The target was a DUF1830 domain-containing protein from Cyanobacteriota.

Target sequence: MDLELSYKRYQLDIPRGIWQEFFAQLTDEHRGRLITVKQLDQELGDFNVLCQKPLFSITYDQPDHSNDLMVTVNRFLGTREAVYAHRIVSPQAVSIVTDEDGAIQSCTITDEDYAQTVISFQFQRLSPPGGF

Starting antibody Fv, numbered sequentially along each chain: VH: QVQLQQSGAELVKPGASVKLSCKASGYTFTGGNMQWVKQRPGQGLEWIGEIDTGNGRTNYNQKFKGKATLTVDTSSSTAYMQLSSLTSEDSAVYYCANLLHAPTYWGQGTTLTVSS VL: DVVMTQTPLSLPVSLGDQASISCRSSQSPSRFKLLFLFHWYLQKPGQSPKLLIYKASDRASGVPDRFSGSGSGTDFTLKISRVEAEDLGVYFCSQYFLSIWTFGGGTKLEIK

All structures and binding outcomes here were predicted by computation, not measured.

The first variant was light L37→F + light S99→T. Light L37, in CDR-L1, had grazed target I18, and light S99, in CDR-L3, had grazed target D13. Predicted affinity was essentially unchanged, so the starting design remained the current lead. The phenylalanine lay against target I18, E21 and Q25 and the threonine against target P15, but lost packing by heavy L100 and light F32 may have offset these gains.

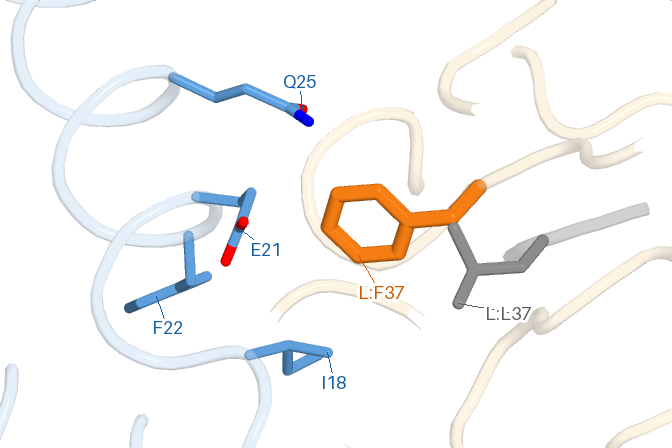
Light L37→F near target I18, E21, F22 and Q25, with the old side chain gray, the new one orange and target residues blue. Here and below, any dashes link polar atoms that lie close in one sampled model; only those that persist from model to model count as bonds in the text.

Heavy N33→Q lengthened a CDR-H1 side chain that hydrogen-bonded to the backbone of target R16 and G17. Predicted affinity increased greatly, and this variant became the current lead. Glutamine kept those bonds and added packing against target P15. Its extra methylene plausibly improved the fit to this loop, although new contacts from heavy T28 and light R31 may also have helped.

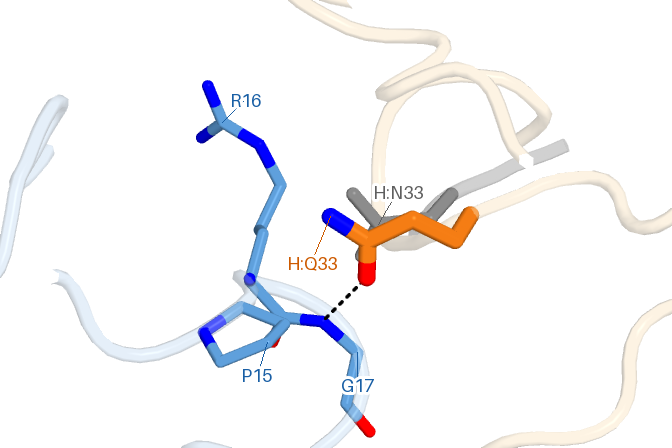
Heavy N33→Q beside target P15, R16 and G17.

Next came heavy Y27→L + light K33→T + light L35→W. The first two positions had only brushed target D64 and Q25, respectively, whereas light L35 in CDR-L1 nestled against target L12, I14 and F22. The combination was predicted to impair binding severely and was dropped. No reliable bound arrangement emerged. Tryptophan may have been too bulky for the leucine's hydrophobic site, but its effect was not isolated.

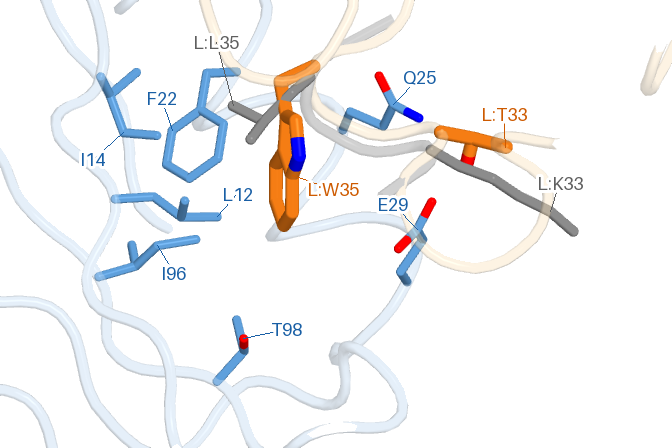
Light L35→W + light K33→T near target L12, I14, F22 and Q25.

Heavy L100→Y + heavy P103→K altered CDR-H3, where the leucine rested on target G17 and I18 and the proline had no persistent target contact. The pair was expected to enhance affinity and joined heavy Q33 in the current lead. The tyrosine hydrogen-bonded to target Q62, while the lysine found no stable partner. Heavy H101 gained a hydrogen bond to target Q20, and heavy A102 a backbone-to-backbone bond with target G17. Either mutation could have helped by reseating the loop.

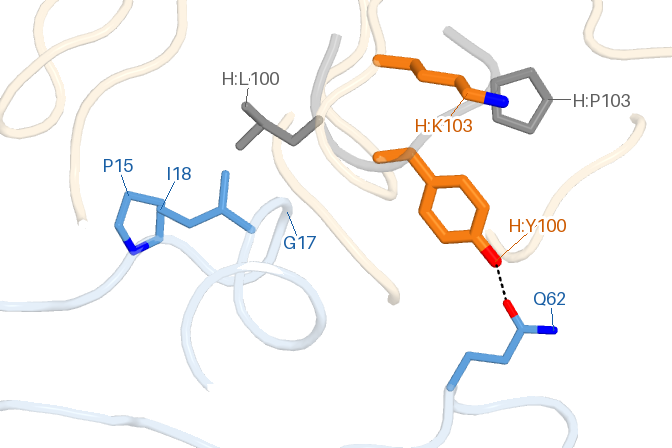
Heavy L100→Y + heavy P103→K with target P15, G17, I18 and Q62.

Heavy Q33→N + heavy R57→K + light L98→G followed. The glutamine had held target P15, R16 and G17, the CDR-H2 arginine had formed a salt bridge with target D13, and the CDR-L3 leucine had skimmed target L12. Predicted affinity increased, and all three mutations entered the current lead. The restored asparagine kept the backbone bonds and now also packed against target P15, suggesting that glutamine's length was unnecessary in this setting. Lysine preserved the salt bridge, and glycine made no lasting contact. Heavy H101 gained packing against target Q62 as heavy Y100 lost its bond there. These contacts did not clearly explain the gain.

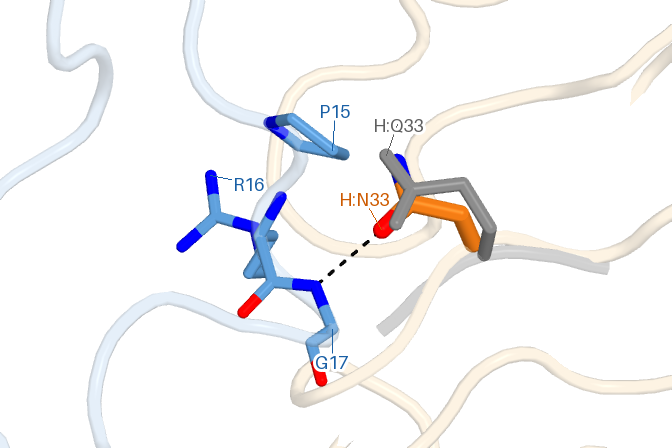
Heavy Q33→N beside target P15, R16 and G17.

Heavy G32→S added a small side chain where CDR-H1 lightly touched target R16 and G17. Predicted affinity held steady, and the mutation was not kept. Serine made the same faint contacts, so there seemed to be room for it but little for its hydroxyl to do.

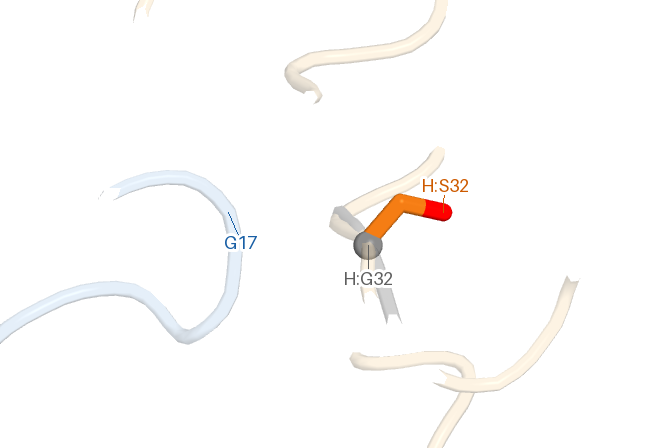
Heavy G32→S next to target G17.

In heavy D52→Y + light F32→V, the CDR-H2 aspartate had packed against target R16 and formed a salt bridge with it, while the CDR-L1 phenylalanine had leaned on target L12. Predicted affinity decreased sharply, and the current lead stood. The complex could not be modelled with confidence. Loss of the charge pair, crowding by tyrosine and reduced hydrophobic coverage by valine were all possible causes.

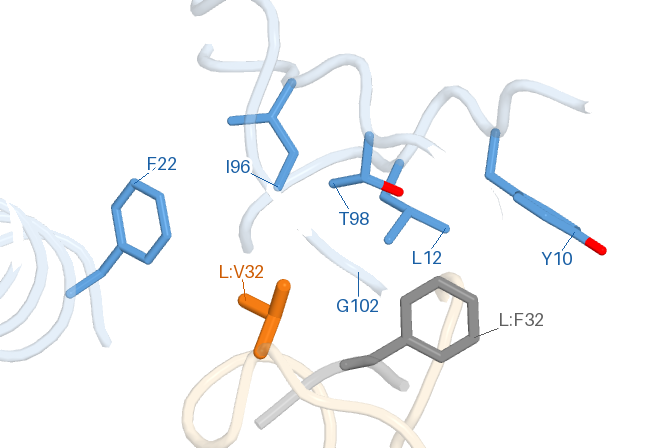
Light F32→V among target Y10, L12, F22 and I96.

Heavy L99→P replaced a CDR-H3 leucine that sat against target P15, G17 and I18. It was expected to reduce affinity greatly and was discarded. Proline retained only a glancing contact with target G17, and heavy A102 lost its backbone bond to that residue. The mutation probably both removed nonpolar packing and disturbed the loop's shape.

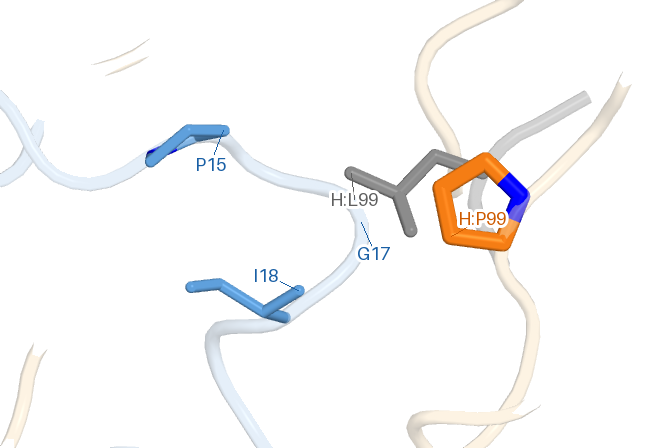
Heavy L99→P facing target P15, G17 and I18.

Another variant combined heavy T28→A + heavy Y100→T + light L34→I. Heavy T28 had packed against target P63 and D64, heavy Y100 had brushed target G17 and Q62, and light L34 had rested on target F22 and Q25. Predicted affinity decreased steeply, so none was retained. Alanine kept only target D64, threonine had no steady partner, and isoleucine shifted to target I18, E21 and F22. Heavy N33 and L99 also lost packing along target residues 15–18, a plausible cause that could not be assigned to one mutation.

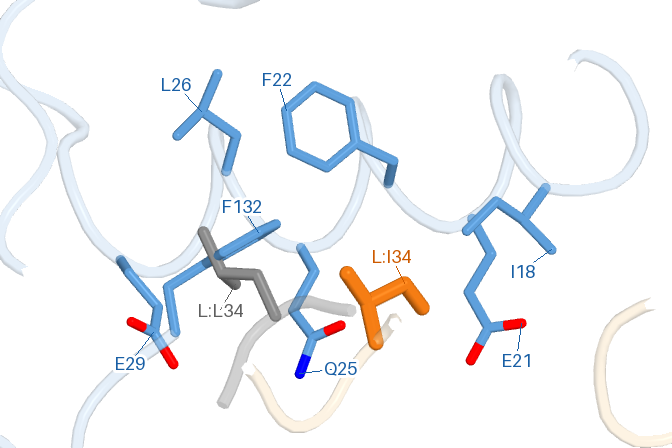
Light L34→I near target I18, E21, F22 and Q25.

Heavy T30→S removed a methyl group from a CDR-H1 residue in marginal contact with target R16 and P63. Binding was predicted to stay about the same, leaving the current lead in place. Serine touched the same residues just as lightly, suggesting that the methyl contributed little.

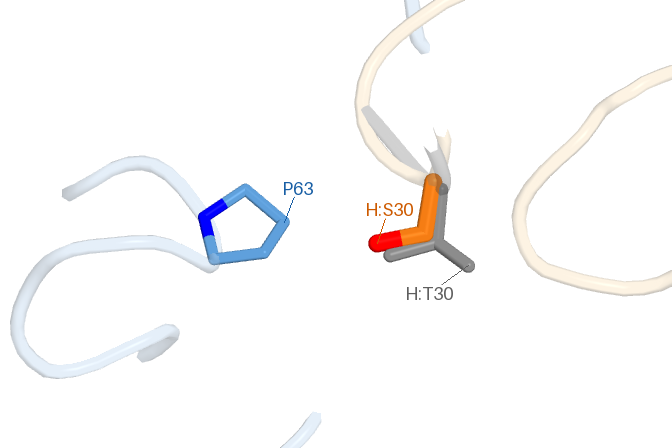
Heavy T30→S near target P63.

Heavy D52→N swapped the salt-bridge partner of target R16 for a neutral residue of similar size. It was predicted to impair binding severely and was set aside. Asparagine merely grazed target R16 and Q92. Because the side chain's shape hardly changed, this was good evidence that the negative charge mattered.

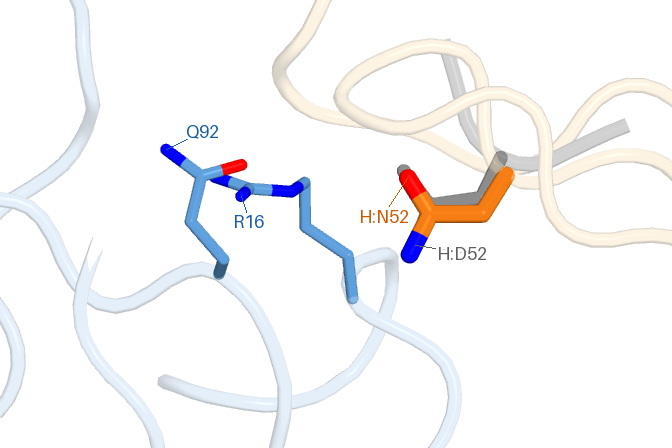
Heavy D52→N with target R16 and Q92.

Heavy L99→H + light S99→L changed the leucine lying on target P15, G17 and I18, along with a serine that had no regular target contact. Predicted affinity decreased greatly, and neither mutation went forward. The new light-chain leucine reached target D13 and P15, but histidine only skimmed target G17, and heavy H101 and A102 lost hydrogen bonds. Together with the proline result, this suggested that heavy position 99 needed leucine's nonpolar shape, although the light mutation may have contributed.

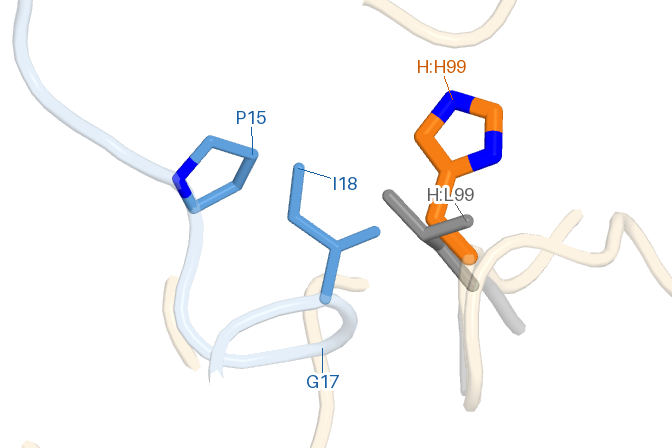
Heavy L99→H facing target P15, G17 and I18.

Heavy G32→E placed an acid where glycine had brushed target R16 and G17. It was expected to reduce affinity by a wide margin and was rejected. Glutamate made only faint contacts with target R16, G17 and Q62, forming no salt bridge. Heavy N33 lost its packing against target P15, and CDR-H3 lost contacts with target E21. Since serine had been tolerated, the larger, charged side chain probably unsettled its neighbours.

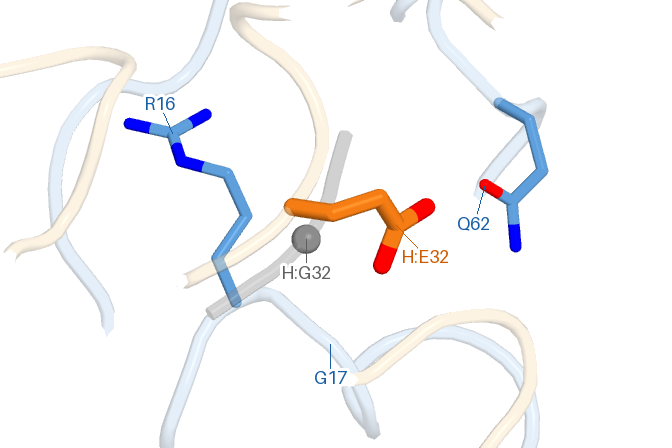
Heavy G32→E beside target R16, G17 and Q62.

Heavy G31→W + heavy G54→E replaced a CDR-H1 glycine loosely touching target R16, G17, Q62 and P63, and a CDR-H2 glycine grazing target R16 and Q92. Predicted affinity decreased, and the current lead was retained. Tryptophan packed against target H65 and glutamate against target R16, but heavy T28, light L34 and light L35 each lost some packing. Accommodating the added bulk may have shifted the antibody.

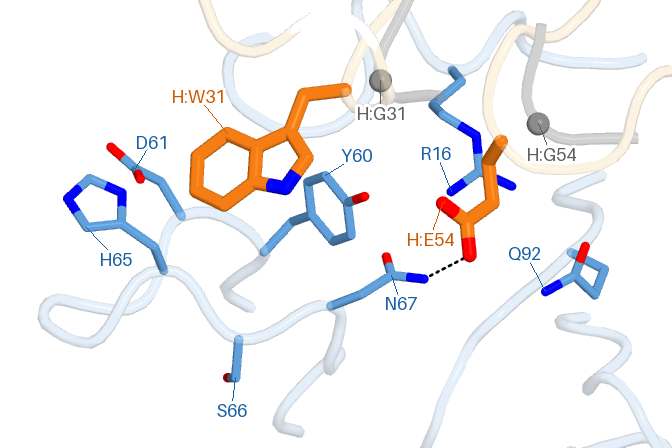
Heavy G31→W + heavy G54→E near target R16, H65 and Q92.

Heavy G31→A + light R31→N + light S99→G revisited that CDR-H1 glycine and the unengaged CDR-L3 serine. Light R31, in CDR-L1, had packed against target Y10 and D101 and bonded to the backbone of target E100. Predicted affinity barely moved, and the variant was not adopted. Alanine met target Q62, asparagine bonded to the backbone of target D101, and the new glycine stayed unengaged. These contacts, with new bonds from heavy T28 and Y100, may have balanced the loss of arginine.

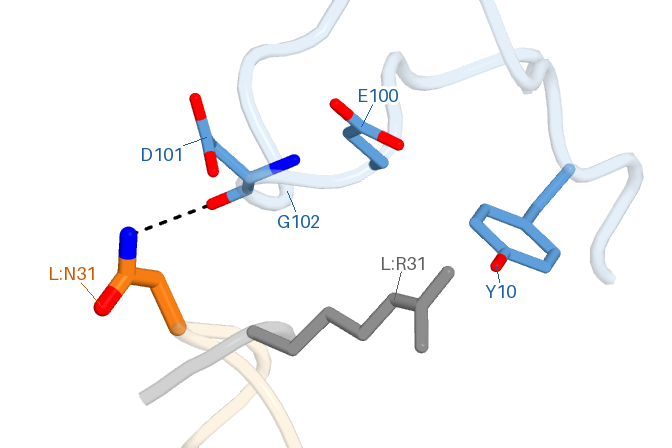
Light R31→N among target Y10, E100, D101 and G102.

Heavy D52→E + heavy K57→R + light S99→R altered the salt-bridge partners of target R16 and D13, respectively, plus the same serine. The set was predicted to impair binding and was not kept. Glutamate still paired with target R16 and also bonded to its backbone. Light R99 took over target D13 and packed against target P15, while heavy R57 only brushed target Q92 and A93. Heavy L99 lost packing against target G17, hinting that the longer side chains preserved charge pairing at the expense of fit.

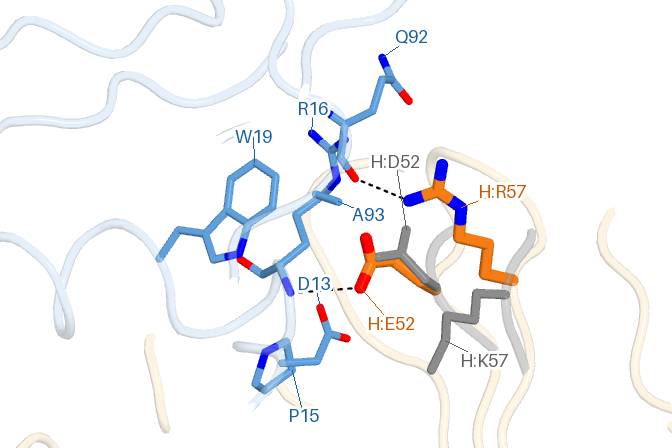
Heavy D52→E + heavy K57→R with target D13, R16, Q92 and A93.

Heavy T28→F enlarged the CDR-H1 residue resting on target P63 and D64. Expected affinity was about the same, so the threonine stayed. Phenylalanine covered the same residues, suggesting that this site accepted a ring without rewarding it.

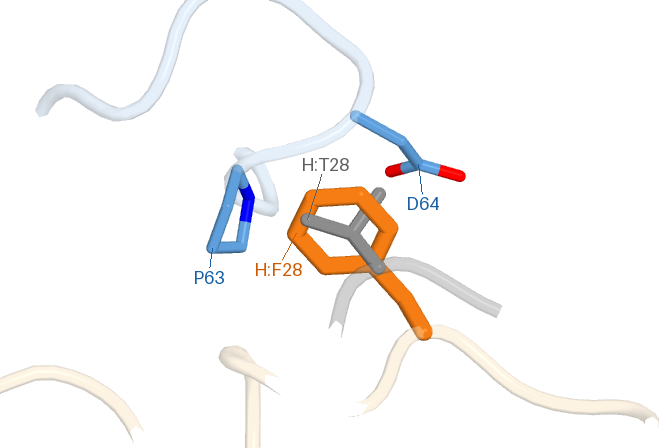
Heavy T28→F against target P63 and D64.

The best design overall was the fifth variant, with far higher predicted affinity than the start and a confidently modelled interface. It carried heavy R57→K + heavy L100→Y + heavy P103→K + light L98→G, with heavy position 33 back at asparagine.

Final sequence: VH: QVQLQQSGAELVKPGASVKLSCKASGYTFTGGNMQWVKQRPGQGLEWIGEIDTGNGKTNYNQKFKGKATLTVDTSSSTAYMQLSSLTSEDSAVYYCANLYHAKTYWGQGTTLTVSS VL: DVVMTQTPLSLPVSLGDQASISCRSSQSPSRFKLLFLFHWYLQKPGQSPKLLIYKASDRASGVPDRFSGSGSGTDFTLKISRVEAEDLGVYFCSQYFGSIWTFGGGTKLEIK

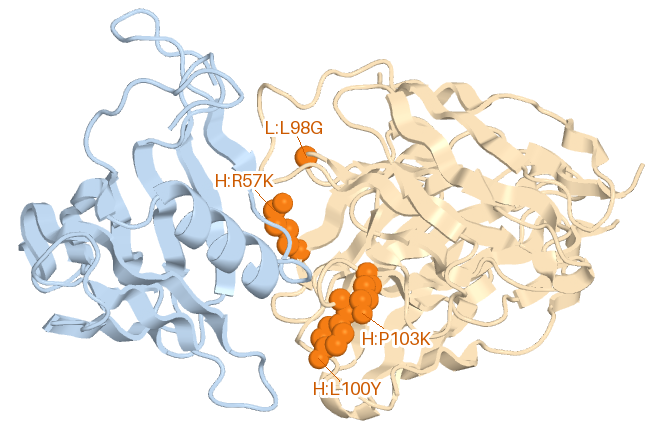
The final complex, with the target pale blue, the binder pale orange and side chains that differ from the start as orange spheres.

The predictions favored a binder built around the target loop from P15 to I18. That meant aspartate at heavy 52 to pair with target R16, leucine at heavy 99 to pack against the loop, and an amide side chain at heavy 33 to bond to its backbone. In the best model, heavy H101 and A102 added bonds around target G17, Q20 and E21, and heavy K57 paired with target D13. Nonpolar light F32, L34 and L35 covered target L12, I14 and F22, though none was mutated alone. The predictions argued against neutralizing heavy D52, putting proline at heavy 99 or placing a large acid at heavy 32, where glycine or serine fitted. More generally, they disfavored new contacts that came at the cost of packing against that central target loop.